The target, an ATPase involved in DNA repair: MKRLALALILASSSTTVLADQTLCLEKKYDSYVDASLNWYEDLVGITTQLNPELTDVGQWFLKGRTNHFKLNREAVHYYLSNDPSKVATEQPVEAWLKLEQKEIKVLASRSDKLGQLAKRTFEDRQSKPHNQNYELRTAFAELLSHPKKIDSALNKYNQSVTKLEEQRCN

The starting nanobody: EVQLLESGGGEVQPGGSLRLSCAASGFTFSLYSMHWYRQAPGKQREWVSTIDPDGDTLYAESVKGRFTISRDNAKNTLYLQMSSLRAEDTAVYYCARGDGDLGFRMVWGQGTLVTVKP

The site was mostly helical, with a hydrophobic patch around target W39, F140 and L144, a neighboring surface formed by Y134 and R137, and a loop carrying the charged E94, K98 and E100. The nanobody began with CDR3 on the patch, CDR2 against Y134 and R137, and CDR1 on the loop. Residues are numbered sequentially along each chain, without an antibody numbering scheme. All structures and binding effects here were computed, and none was measured.

The candidate P53D/D99L came out far ahead of the start in the prediction. Neither original residue had a steady partner. In CDR2, D53 now formed a salt bridge with target K98, while in CDR3, L99 packed against target E94. Pairing an acid with the lysine and removing one near the glutamate could both have helped, even though binder D54 ended up close to the like-charged target E100. This became the current lead.

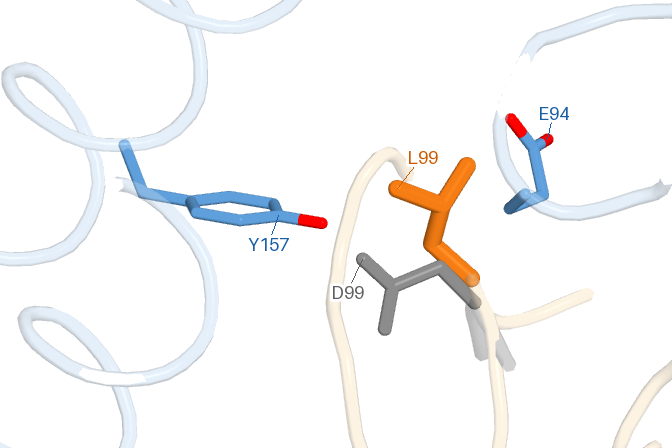
D99L beside target E94 and Y157, with the old side chain in gray, the new one in orange and target residues in blue. Only one of the repeated predictions is pictured each time, with dashes for its possible hydrogen bonds; the text goes by what most predictions agree on, which may be fewer bonds.

F104P, in CDR3, was computed to be unfavorable and was dropped. The phenylalanine had rested on target W39, and the proline touched both W39 and Y157. Its small ring may have been a poor substitute for an aromatic face, or it may have constrained the loop.

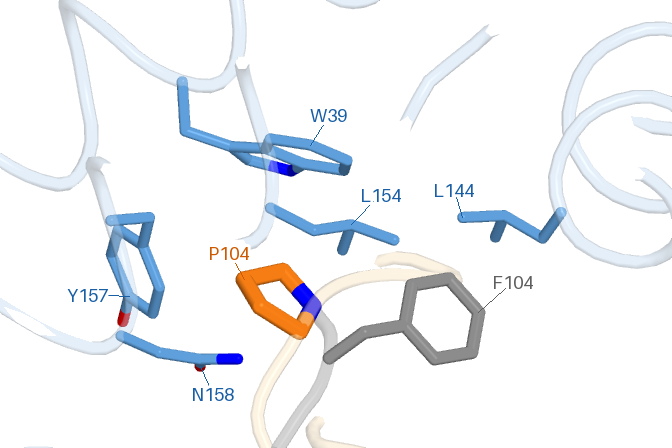
F104P among target W39, L144, L154, Y157 and N158.

The CDR2 pair D56S/L58A fell far behind the current lead in the prediction. Binder D56 had only grazed target R137, whereas L58 had packed against Y134 and R137. The candidate could not be placed reliably on the target, so its contacts are unknown. Loss of the leucine's packing is a plausible cause, but the mutations were not tested separately.

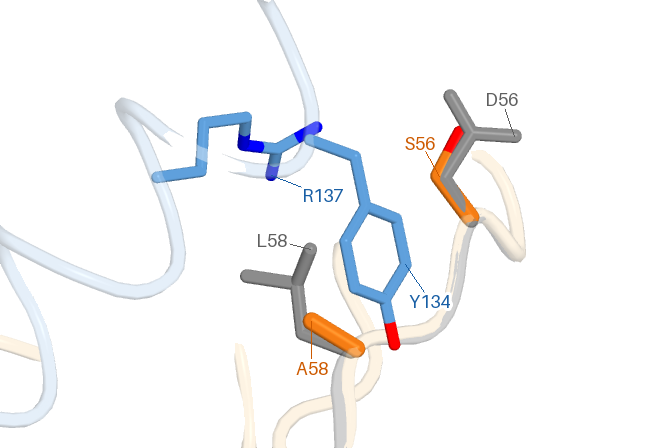
D56S/L58A laid onto the earlier design's pose, with target Y134 and R137.

R105G, in CDR3, was predicted to destabilize the complex. The arginine had lain against target V161, while the glycine only brushed W39, L144 and L154 in a shifted pose. Binder Y37 gained a hydrogen bond to the backbone of target A141, and binder M106 met target L144, but these apparently did not make up for the missing side chain.

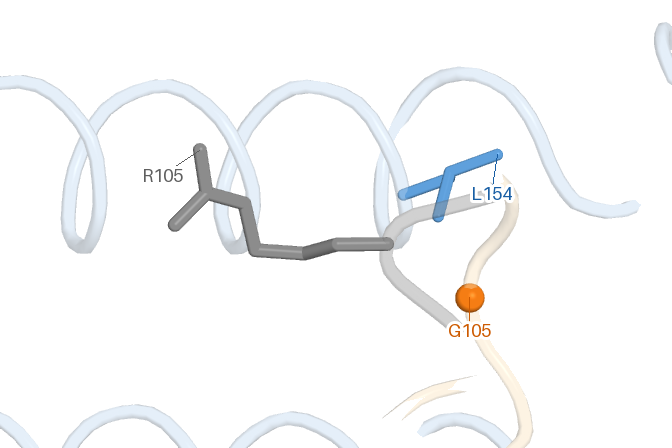
R105G near target L154, with the old binder laid onto the new pose.

L58I came out ahead in the prediction and joined the current lead. Both side chains packed against target Y134 and R137, so the contacts alone do not explain the gain. Isoleucine branches closer to the backbone and may have fitted that surface more snugly.

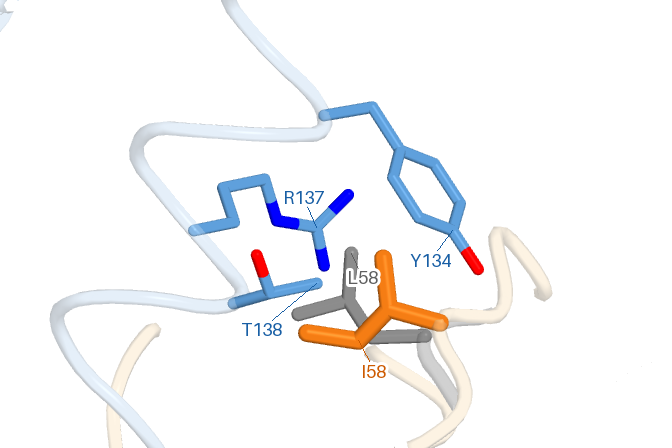
L58I against target Y134, R137 and T138.

With I58W/L99F, the nanobody was expected to be a much weaker binder. W58 kept target Y134 and R137 as partners, and F99 added V161 to the leucine's contacts with target E94 and Y157. Touching more of the target was not enough. One or both aromatic rings may have been too bulky to sit comfortably.

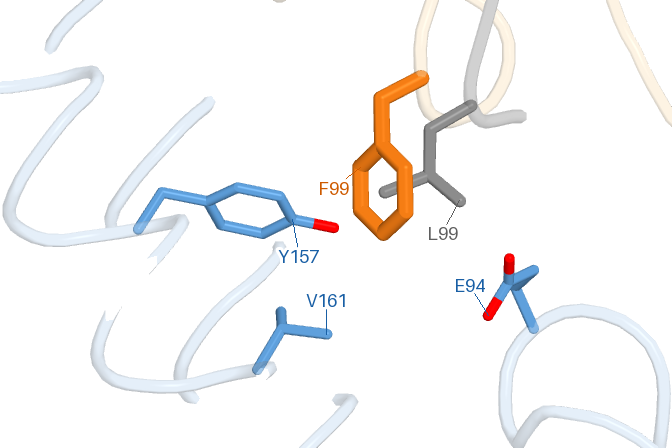
L99F with target E94, Y157 and V161.

R105Q was computed to be strongly unfavorable. In the current lead, the arginine lightly touched target E94, N158, V161, T162 and E165, and the glutamine retained only a glancing contact with N158. With glutamates nearby, the positive charge may have mattered more than such light contacts suggested, which would also fit the glycine result.

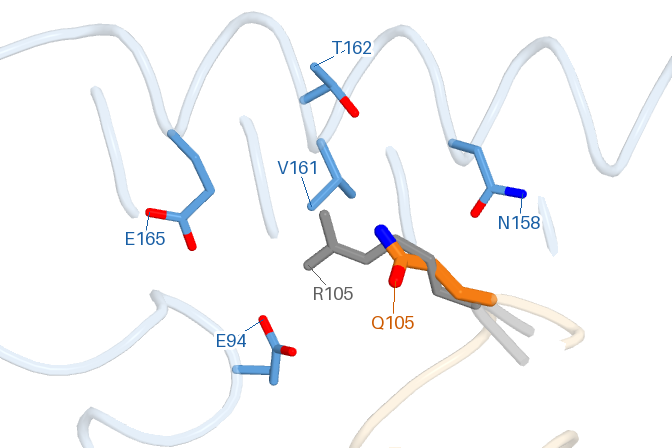
R105Q with target E94, N158, V161, T162 and E165.

The prediction put Y32N/F104L far behind. In CDR1, Y32 had both packed against and hydrogen-bonded to target E94, while the shorter asparagine found no steady partner. In CDR3, L104 lay against E94 instead of the target aromatics W39, Y40 and Y157 that had surrounded F104. Either loss could have been responsible.

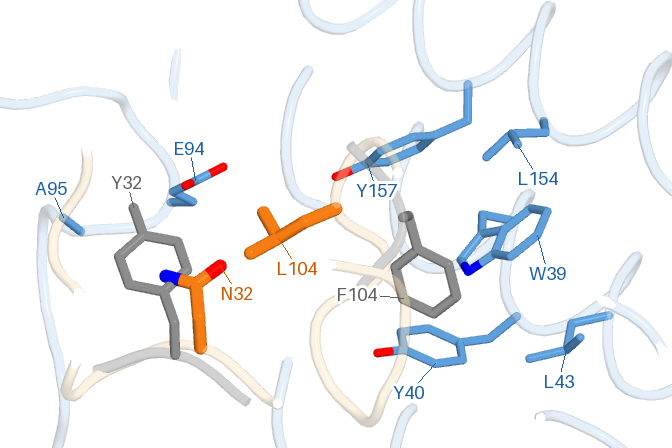
Y32N/F104L with target residues including W39, Y40, E94 and Y157.

D53W was predicted to destabilize the complex severely. The aspartate's salt bridge with target K98 gave way to a faint touch from the tryptophan. Because this mutation came alone, it suggested that a complementary charge suited this spot much better than a large neutral ring.

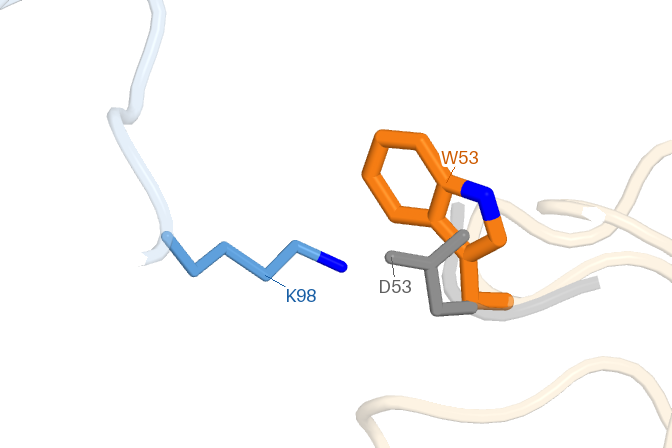
D53W next to target K98.

Y32R/Y59F was expected to bind much more weakly than the current lead. R32 formed a salt bridge with target E94 in place of the tyrosine's hydrogen bond and packing, and F59 in CDR2 kept the backbone hydrogen bond to target Y134. The pose shifted, however, and framework W47 lost its backbone hydrogen bond to target S145. The new charge pair may have come at the expense of the overall fit, though Y59F could also have contributed.

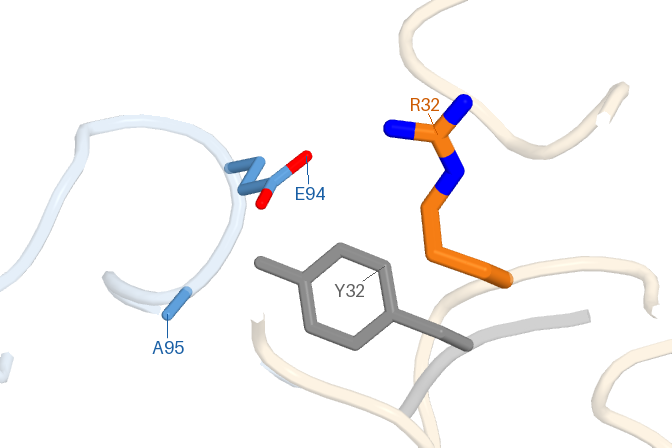
Y32R beside target E94 and A95.

Y59D/F104N came out behind in the prediction. Binder position 59 again held its bond to target Y134, as a backbone interaction can despite a new side chain. N104 still touched target W39 and Y157 and hydrogen-bonded to the latter, but lost Y40. A small polar group probably suited this aromatic cluster less well, although a cost from D59 cannot be excluded.

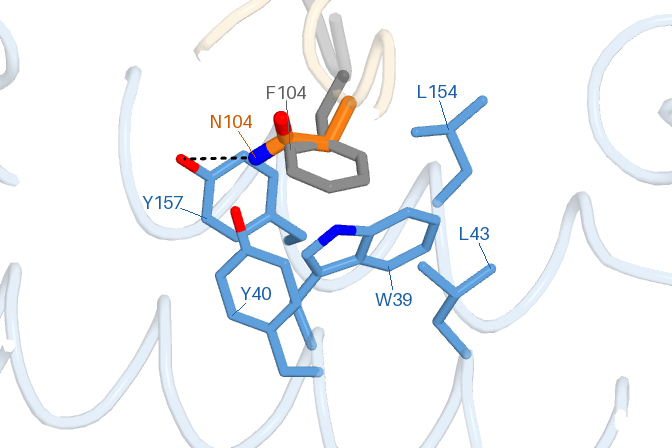
F104N among target W39, Y40, L43, L154 and Y157.

L31R, in CDR1, left predicted binding about the same and was not kept. The leucine had packed against target A95 and K98. The arginine stayed on K98 and hydrogen-bonded to the A95 backbone, perhaps an even exchange of packing for a polar contact.

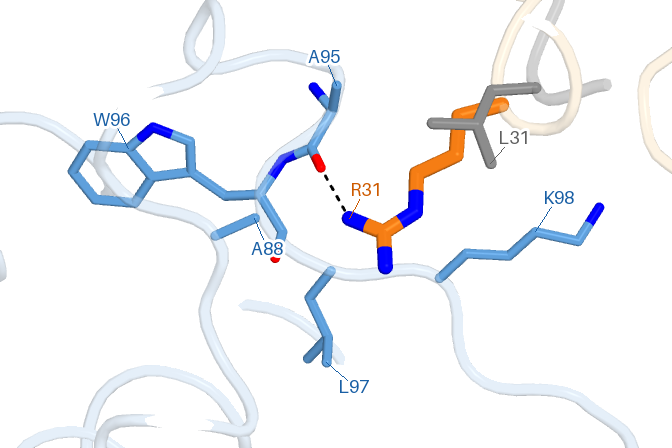
L31R with target A88, A95, W96, L97 and K98.

The CDR2 mutations D52Q/I58K were computed to be highly unfavorable. Binder D52 had formed a salt bridge with target R137, and I58 had rested on Y134 and R137. No trustworthy pose emerged for the candidate. Removing an acid while adding a positive charge beside the target's arginine would plausibly have turned attraction into repulsion.

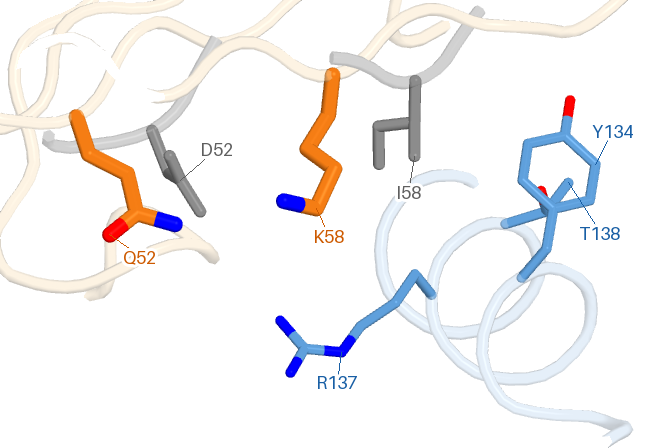
D52Q/I58K with target Y134, R137 and T138.

D101W/L102I, in CDR3, was predicted to stabilize the complex, and both mutations entered the current lead. D101 had only skimmed target Y40 and R65, whereas W101 packed against F61, R137 and F140. Binder position 102 exchanged target Y40 for L43 and L144 while keeping F140. Fuller coverage of the hydrophobic patch probably explains the gain, which cannot be assigned to either mutation alone.

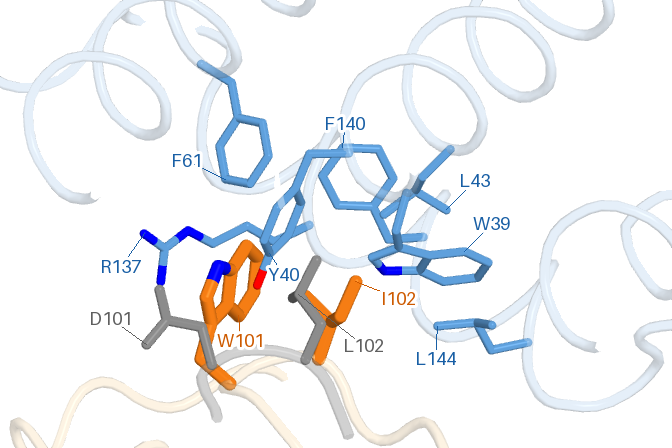
D101W/L102I with target residues including L43, F61, R137, F140 and L144.

L99D restored the starting residue and was expected to give a weaker binder. The leucine had packed against target E94 and Y157. The aspartate hydrogen-bonded to Y157 but pressed its negative charge against E94, and binder W101 lost contact with target F140. Charge repulsion was a likely cause, suggesting that D99L had contributed to the earlier gain.

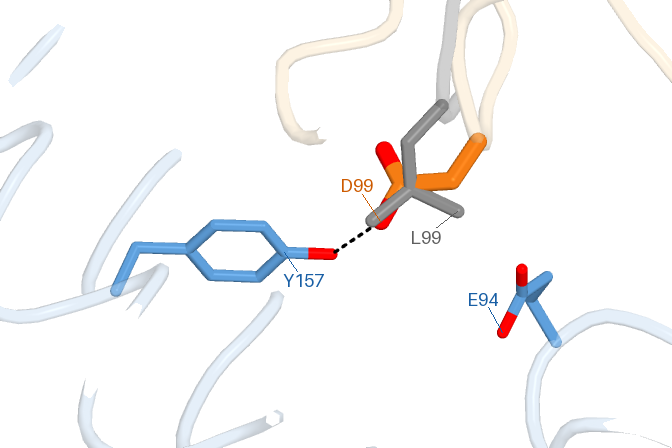
L99D beside target E94 and Y157.

L31H trailed the current lead in the prediction. The histidine kept target K98 but lost A95. Both leucine and arginine had engaged that alanine, in different ways, so losing it may explain why histidine fared worse.

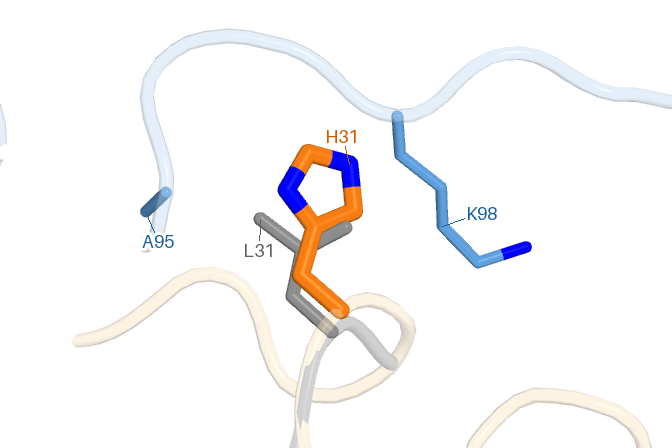
L31H next to target A95 and K98.

T28L, in CDR1, made no clear difference to computed binding and was not carried forward. The leucine packed against target Q91, which the threonine had scarcely reached. Extra hydrophobic contact with this polar loop residue seemed to offer little.

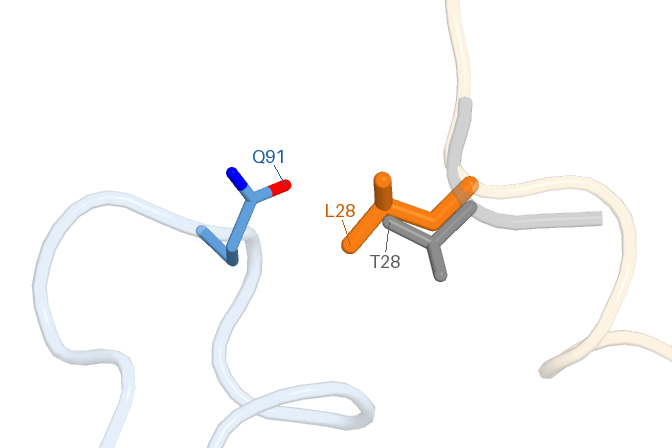
T28L beside target Q91.

The best design overall carried P53D/L58I/D99L/D101W/L102I. It came out far ahead of the start in the prediction, with a confidently modelled interface.

Its sequence: EVQLLESGGGEVQPGGSLRLSCAASGFTFSLYSMHWYRQAPGKQREWVSTIDDDGDTIYAESVKGRFTISRDNAKNTLYLQMSSLRAEDTAVYYCARGLGWIGFRMVWGQGTLVTVKP

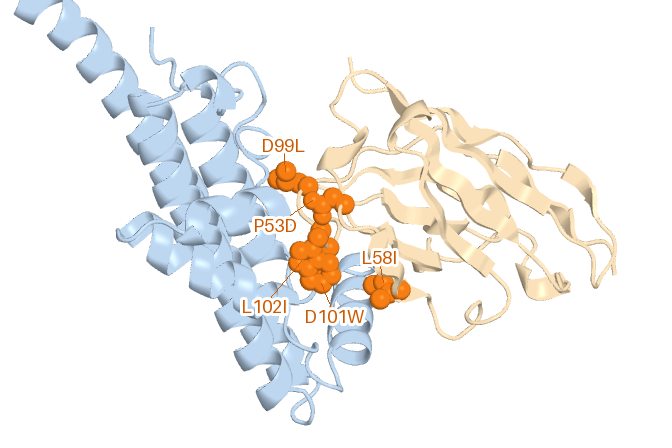
The whole final complex, with the target in pale blue, the binder in pale orange and side chains that differ from the start as orange spheres.

For this target, the predictions favored a hydrophobic CDR3: leucine at 99 against target E94 and Y157, tryptophan and isoleucine together at 101 and 102 around target F140, and phenylalanine at 104 against target W39 and Y157. Around that core they favored complementary charges, with binder D52 facing target R137, D53 facing K98, and arginine retained at 105. Isoleucine was preferred at binder position 58, on target Y134 and R137. In CDR1, the best design kept Y32 on target E94, while position 31 accepted leucine or arginine, both of which reached target A95.

The predictions argued against an acid at binder position 99, tryptophan at 53, histidine at 31, proline at 104, and glycine or glutamine at 105. With less certainty, because the mutations came in pairs, they also argued against replacing Y32 or D52, enlarging L99, or making position 58 tiny, bulky or positively charged.